# Antibody Substitutions at the Surface of a DjlA N-Terminal Domain Protein

The surface covered by this antibody consists of two helical stretches, the loop joining them and a short tail. It mixes hydrophobic side chains with acidic ones, and it belongs to a co-chaperone DjlA N-terminal domain-containing protein from Flavobacteriaceae.

Target sequence: MEFNLAEKLAIVRVLESVIIADGIVHKNELNTLSDLMKRLDFDSNFLVQARAVATNQAILILNEMPDDKKKALASILDEMAMSDGFLHEKEVEVIIKTCTGMGILNR

Starting antibody Fv: VH: QVQLVQSGAEVKKPGASVKVSCKAFGYTFTDSFMHWVRQAPGQGLEWVGWIFIKSGLTRYAQKFQGRVTMTRDTSISTAYMELSRLRSDDTAVYYCARRRMRGHLYFDSWGQGTMVTVSS VL: DIQMTQSPSSVSASVGDRVTIACQASQYIRLSVNWYQQRPGKAPQLLIYKASTLYSGVPSRFSGSGSGTDFTLTINSLQPEDFATYYCQQNFLFLFTFGGGTKLEIK

Predicted complex (target, then binder):
Amino acid sequence: MEFNLAEKLAIVRVLESVIIADGIVHKNELNTLSDLMKRLDFDSNFLVQARAVATNQAILILNEMPDDKKKALASILDEMAMSDGFLHEKEVEVIIKTCTGMGILNR
Amino acid sequence: QVQLVQSGAEVKKPGASVKVSCKAFGYTFTDSFMHWVRQAPGQGLEWVGWIFIKSGLTRYAQKFQGRVTMTRDTSISTAYMELSRLRSDDTAVYYCARRRMRGHLYFDSWGQGTMVTVSS
Amino acid sequence: DIQMTQSPSSVSASVGDRVTIACQASQYIRLSVNWYQQRPGKAPQLLIYKASTLYSGVPSRFSGSGSGTDFTLTINSLQPEDFATYYCQQNFLFLFTFGGGTKLEIK
Repeated sequence: MEFNLAEKLAIVRVLESVIIADGIVHKNELNTLSDLMKRLDFDSNFLVQARAVATNQAILILNEMPDDKKKALASILDEMAMSDGFLHEKEVEVIIKTCTGMGILNR
Repeated sequence: QVQLVQSGAEVKKPGASVKVSCKAFGYTFTDSFMHWVRQAPGQGLEWVGWIFIKSGLTRYAQKFQGRVTMTRDTSISTAYMELSRLRSDDTAVYYCARRRMRGHLYFDSWGQGTMVTVSS
Repeated sequence: DIQMTQSPSSVSASVGDRVTIACQASQYIRLSVNWYQQRPGKAPQLLIYKASTLYSGVPSRFSGSGSGTDFTLTINSLQPEDFATYYCQQNFLFLFTFGGGTKLEIK
């Protein structure tokens, strides 16, 4: 499974949004992000470049992905949701908004 | 000690609506999700949906979209589930079940159940 | 919505037997499975969460295993109080689905 550059930047944008949703960055979320970056073969520059992508634009890019890529991202988001320190309603809201925008959850 | 106390049994005709209540005791009501699960006589468990008590955010199983509404009143620590356009196959025991806001996605406390009978 | 196919629908066993109950998800769900026990006329009670983590106070004769799509509950050395109905439940991305249940009866 290979994500193209636009997809990778959209993914990083969304993952960062989940991590900072409550204004508090939890250690387990950082560890999960680090592990995900290794698995996705992220270039270190993606963090900077992804900040130029609007959240709504990122969600539109993710919605255009084929179903197997959407399922892979859904698994990543579920992993984040089950990590220690993921407790805040705003992180849940960001995940639900993202998955709804991607078309893998119903409104 | 956590306790969920539900409203009493209901008998309804097809096409009516029912509203079941679930009053919470022994914990901070706003720091939780309330789930609703039903069980038809002799059948398995069926998840209906959840409400996040603090914000009122809801998610419903696709089967119930458009017929179910979950609400809460934080001033009396009570959650509600309303099911409209009732059919005979909505006859079931309806449970409320608490999920803590923290981490793990399981139900750790259940109400006693409310029998809803839909008969023509 | 993700479907959970649970088998067998019923099993007859004796005190002291080892029983295995299977549950299969319609898509990859990582470890997002719980197991519940329901005694007649009672609300369900949690046994296992995250596929294999034993809930506090649950006897060690209960164990869970599996990941991805295939999950198993094992009851080692059945006791009289274990005759009940068992349900798996998926919780991937904050949506929930129960399996059809397995009724465990005295032989």

Every structure and outcome here is computed rather than measured, with effects judged by comparing predicted interfaces. Numbering is sequential along each chain and follows no antibody convention. Antibody residues are labelled VH or VL, and unlabelled residues belong to the target.

In the starting model, VL covers the helix containing A74, D78 and M82, and its CDR-L3 reaches across to V92, I95 and C99 on the second helix. VH meets that second helix at E89, E93 and I96, and the connecting loop at L87. Each candidate is compared with the parent sequence, meaning the best design so far, and its substitutions are carried forward only if it improves on that parent.

## Candidate 1

VH M101->V + VL F92->E + VL F94->I is strongly disfavored by the calculation. In the parent, VL F92 lies against A74, S75 and D78, VL F94 covers A81, V92 and I95, and VH M101 only grazes L87. The candidate has no reliably modelled complex, so its contacts are unknown. A glutamate beside acidic D78 could be repelled, but the three substitutions cannot be judged separately here.

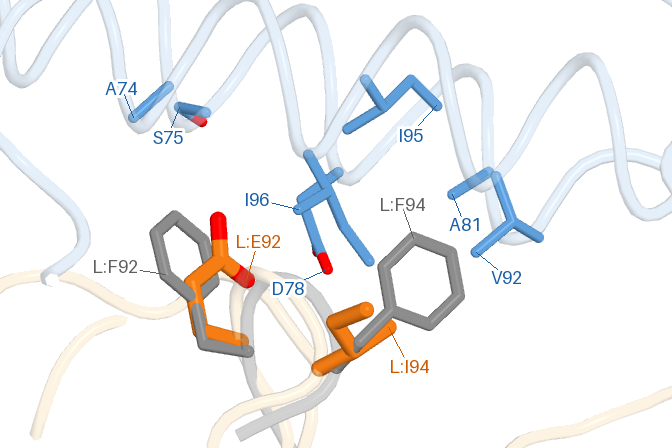
VL F92->E and VL F94->I are laid onto the parent's pose near D78, A81 and V92, with old side chains gray, new ones orange and target residues blue. Dashes in these pictures mark polar contacts in a single prediction; the discussion ignores those that don't recur across predictions.

## Candidate 2

VL Y28->K leaves computed binding about the same. The tyrosine in CDR-L1 rests on S75, whereas the lysine finds no lasting partner. VL R30 now touches S75 and may make up for the loss. The ring appears dispensable, but without a gain the parent sequence stays.

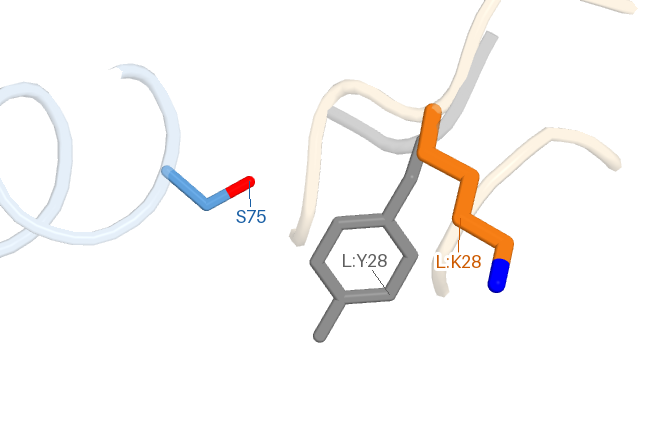
VL Y28->K is shown beside target S75.

## Candidate 3

With VL F92->L, predicted binding is much weaker. The phenylalanine spans A74, S75 and D78, and with leucine the antibody can no longer be placed confidently. Both side chains are hydrophobic, so this patch of helix probably calls for the broad, flat face of a ring.

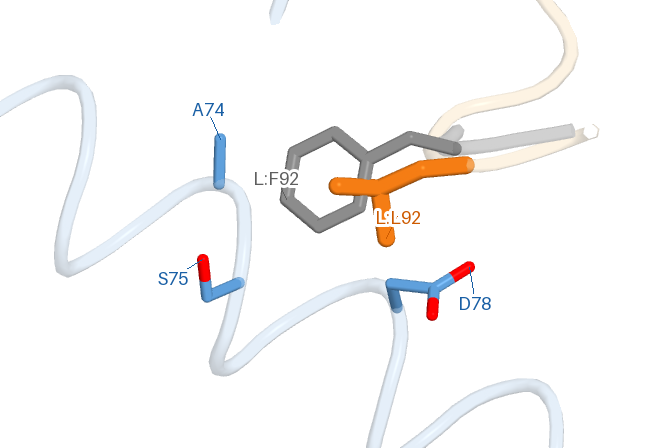
VL F92->L is shown against target A74, S75 and D78.

## Candidate 4

VH R102->H + VL R30->P + VL S32->W is predicted to bind far worse. Two of the replaced residues engage D78, VL R30 through a salt bridge and VL S32 through a hydrogen bond, while VH R102 leans on L87. No dependable arrangement emerges for the candidate. Proline removes the charge and restricts the backbone, and tryptophan may crowd the site, though the share of each substitution is unknown.

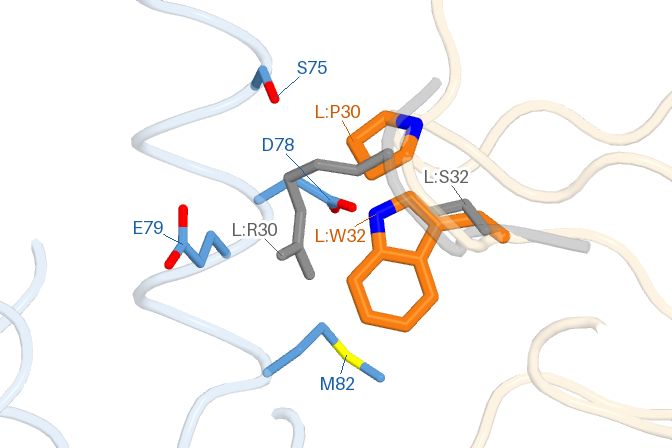
VL R30->P and VL S32->W appear with target S75, D78, E79 and M82.

## Candidate 5

For VH R59->N + VH R102->L + VL Y28->L, computed binding goes down sharply. The parent's VH R59 lies along I96 and hydrogen-bonds to the backbone of N106, a reach that asparagine may lack. The new geometry is too uncertain to check this. Since VL Y28 tolerates lysine, suspicion falls mainly on losing one or both arginines.

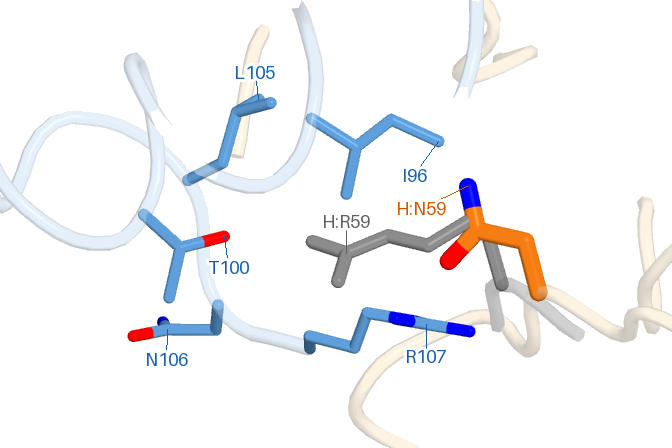
VH R59->N is drawn near target I96, T100 and N106.

## Candidate 6

VL F94->V is expected to reduce affinity. Phenylalanine at this CDR-L3 position bridges the two helices, touching A81 on one and V92 and I95 on the other. Valine keeps only V92. It is suitably nonpolar but apparently too short to fill the space.

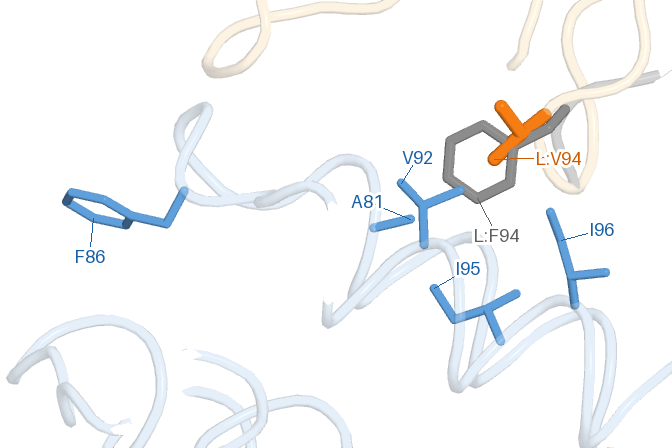
VL F94->V is shown among target A81, V92 and I95.

## Candidate 7

VH R102->W makes predicted binding much weaker. The arginine in CDR-H3 rests against L87, and the tryptophan variant yields no trustworthy complex. A hydrophobic neighbor does not always call for a larger hydrophobic partner: the slender, flexible chain of arginine may fit beside this loop where a rigid indole cannot.

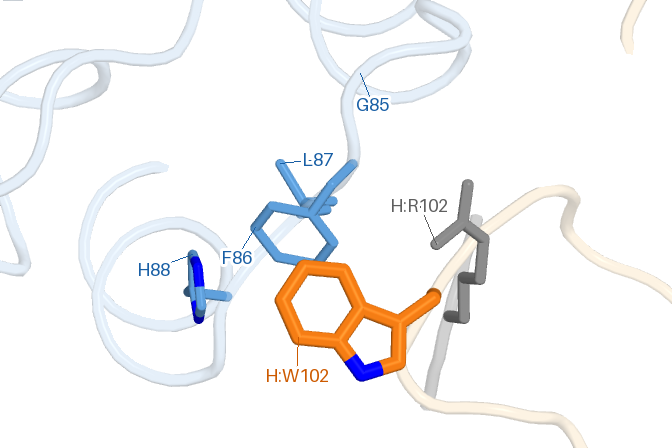
VH R102->W appears beside target G85, F86, L87 and H88.

## Candidate 8

The combination VH R59->N + VL R30->A + VL F94->L is heavily disfavored by the calculation. It shortens the side chains that meet I96 and N106, pair with D78, and bridge the helices. Weakening these separate attachments together could explain why no convincing binding mode remains, but none can be singled out.

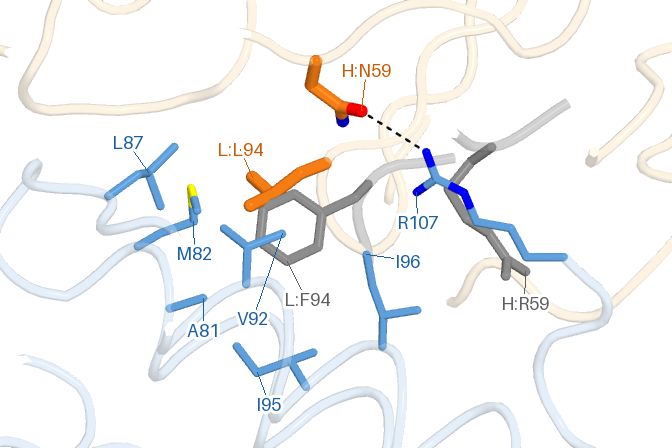
VL F94->L and VH R59->N are shown with target A81, V92, I95 and I96.

## Candidate 9

With VL R30->K, the antibody is predicted to bind far worse. Arginine forms the salt bridge to D78 and also lies against E79, while the lysine variant cannot be positioned with confidence. Positive charge alone therefore seems insufficient. Arginine reaches farther, and its flat guanidinium group can offer a carboxylate paired hydrogen bonds, either of which may matter here.

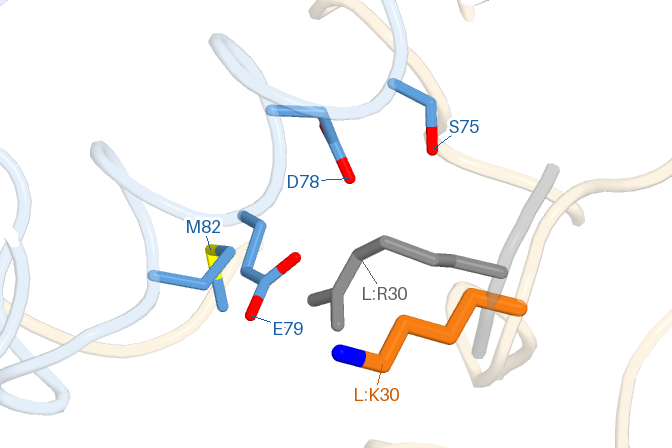
VL R30->K is drawn with target D78 and E79.

## Candidate 10

VL L93->V lowers computed binding. Leucine nestles among A74, L77, D78 and C99. Valine preserves most of this, along with the hydrogen bond from its backbone to D78, but no longer reaches L77. VH R59 also loses I96, and VL F94 loses A81, suggesting that the shorter, branched side chain alters how the wider interface sits.

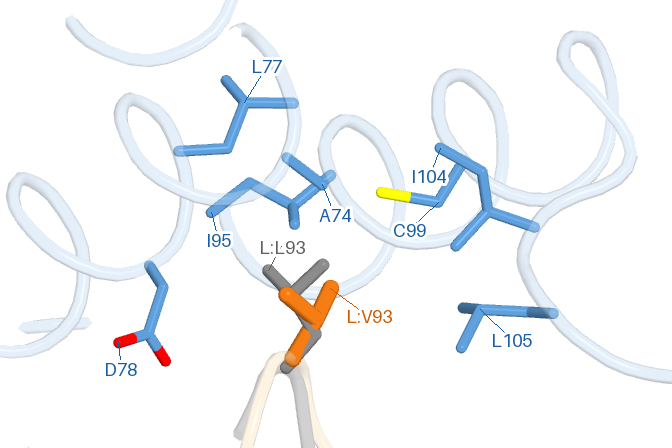
VL L93->V is shown among target A74, L77, D78 and C99.

## Candidate 11

VH F52->I + VL S32->Y + VL V33->L is expected to reduce affinity greatly. In the parent, VH F52 touches E89, VL S32 hydrogen-bonds to D78, and VL V33 has no regular target partner. The candidate's placement is unreliable. As in candidate 4, a large ring replaces the small VL S32, so crowding near D78 is plausible, although neither candidate isolates it.

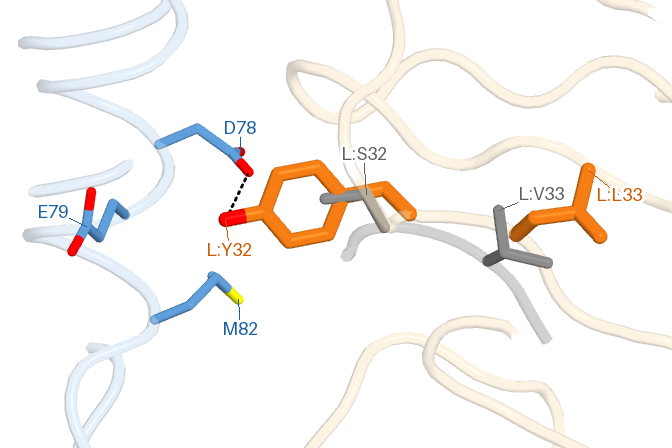
VL S32->Y and VL V33->L appear with target D78, E79 and M82.

## Candidate 12

VH T28->I + VH F52->L + VL V33->F is favored by the calculation and becomes the parent sequence. VH L52 in CDR-H2 rests on E89, as the phenylalanine does. The other two positions make no persistent target contact before or after, while VL R30 gains one with S75. These small differences do not clearly explain the improvement. An indirect effect on loop shape is possible, and the credit belongs to the set.

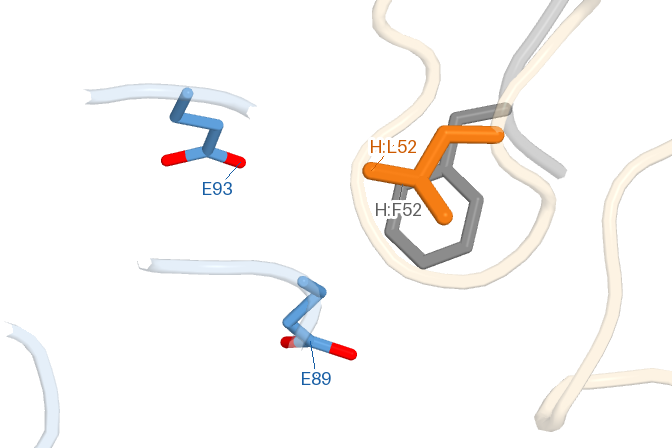
VH F52->L is shown beside target E89 and E93.

## Candidate 13

With VH M101->W + VH L105->F + VL L95->F, predicted binding is essentially unchanged. VH M101 touches E89 in the current parent, whereas tryptophan meets H88. Phenylalanine at VH 105 keeps M82 and adds L87, and at VL 95 it keeps target L105. The larger rings seem to fit without a net benefit, and they are not retained.

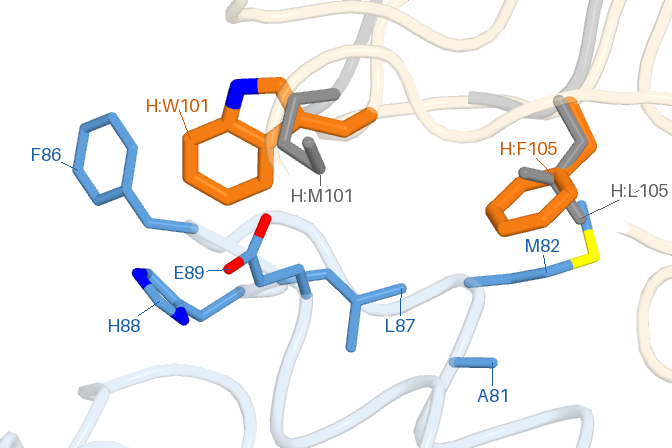
VH M101->W and VH L105->F are drawn near target M82, L87, H88 and E89.

## Candidate 14

VH L52->N + VH M101->F + VL L31->Y is predicted to bind worse. Asparagine exchanges packing against E89 for a hydrogen bond to it, and VH F101 maintains contact with the same glutamate. VL Y31 newly reaches M82, and VH L105 picks up L87. The added contacts do not account for a decline. One possibility is that the hydrogen bond fails to repay the cost of stripping water from a polar side chain.

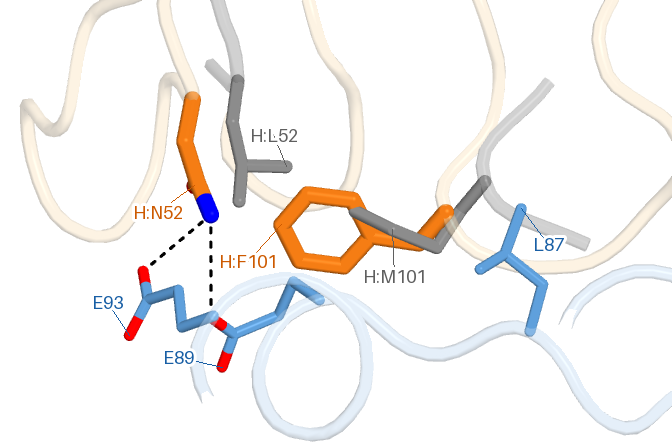
VH L52->N and VH M101->F appear with target L87, E89 and E93.

## Candidate 15

After VL L93->Y, computed binding goes down steeply. The leucine occupies the site lined by A74, L77, D78 and C99, and tyrosine gives no credible docked structure. Together with the valine result, this suggests a closely fitted pocket that valine underfills and for which tyrosine is too large or too polar.

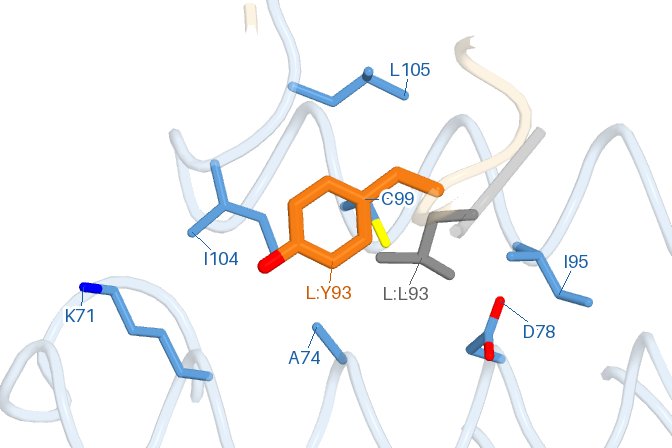
VL L93->Y is shown near target A74, D78, I95 and C99.

## Candidate 16

VH R99->S is expected to enhance affinity, and it joins the parent sequence. Neither residue at this CDR-H3 position holds a contact with the target, and the differences appear elsewhere. VH M101 forms a backbone-to-backbone hydrogen bond with L87, VH F33 settles against L87, and VH L52 reaches V92, although VH S55 loses a hydrogen bond to E93. Removing a bulky, charged side chain may let the VH loops sit closer to the target.

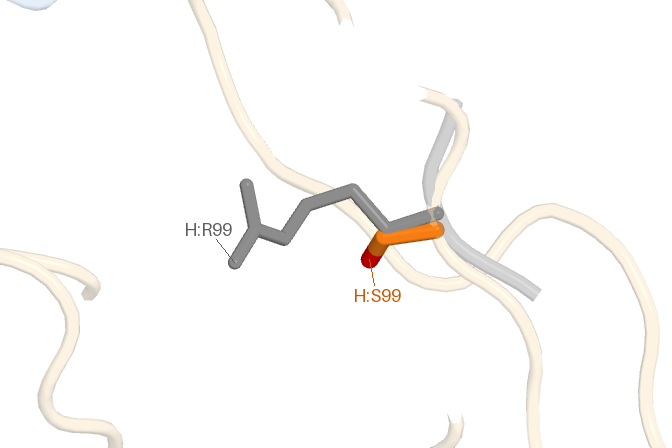
VH R99->S is shown with no target residue near enough to draw.

## Candidate 17

VL S32->D is neither favored nor disfavored by the calculation. The serine's hydrogen bond to D78 gives way to two neighboring negative charges, and VL L93 loses L77. Meanwhile, the VH K54 backbone and VH S55 gain hydrogen bonds to E89, which may offset the expected repulsion. The parent keeps its serine.

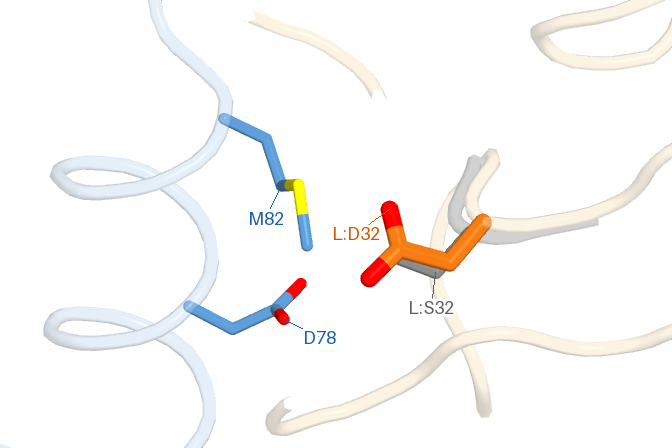
VL S32->D is drawn beside target D78 and M82.

## Candidate 18

VH L57->I is predicted to bind about as well as the parent. Both isomers lie against E93, suggesting that this CDR-H2 position accepts either branching pattern. A backbone hydrogen bond between VH G103 and G85 disappears without evident cost. The substitution is not carried forward.

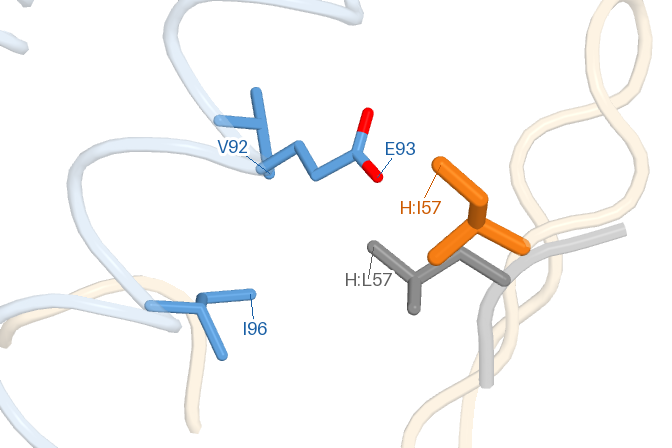
VH L57->I appears with target V92, E93 and I96.

## The resulting design and what the target wants

The best design overall is candidate 16, which carries VH T28->I + VH F52->L + VH R99->S + VL V33->F. Its predicted binding is much stronger than that of the start, and its interface is modelled with confidence.

Final sequence: VH: QVQLVQSGAEVKKPGASVKVSCKAFGYIFTDSFMHWVRQAPGQGLEWVGWILIKSGLTRYAQKFQGRVTMTRDTSISTAYMELSRLRSDDTAVYYCARSRMRGHLYFDSWGQGTMVTVSS VL: DIQMTQSPSSVSASVGDRVTIACQASQYIRLSFNWYQQRPGKAPQLLIYKASTLYSGVPSRFSGSGSGTDFTLTINSLQPEDFATYYCQQNFLFLFTFGGGTKLEIK

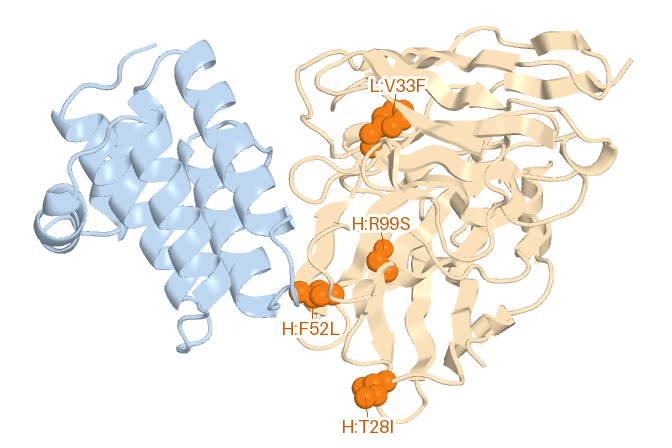
The whole final complex shows the target in pale blue, the antibody in pale orange and the side chains that differ from the start as orange spheres.

The predictions favor a closely fitted set of VL side chains around D78 and the adjoining hydrophobic patch: arginine at VL 30 for the salt bridge, phenylalanine at VL 92 against the helix, leucine at VL 93 reaching L77, and phenylalanine at VL 94 spanning both helices. They disfavor even conservative replacements there, including lysine at VL 30, leucine at VL 92 and valine at VL 93.

In VH, the predictions favor arginine over tryptophan at position 102 and serine over arginine at 99, with the CDR-H3 backbone bonded to target L87. VH W50, VH L52 and VH R59 cover the second helix in the best model, though none is varied alone. VL 28 and VH 57 allow some variation, and VL 32 accepts aspartate, while large rings at VL 32 occur only in strongly disfavored combinations. Overall, the predictions favor preserving side-chain shape at the core contacts over adding aromatic bulk simply to touch more of the target.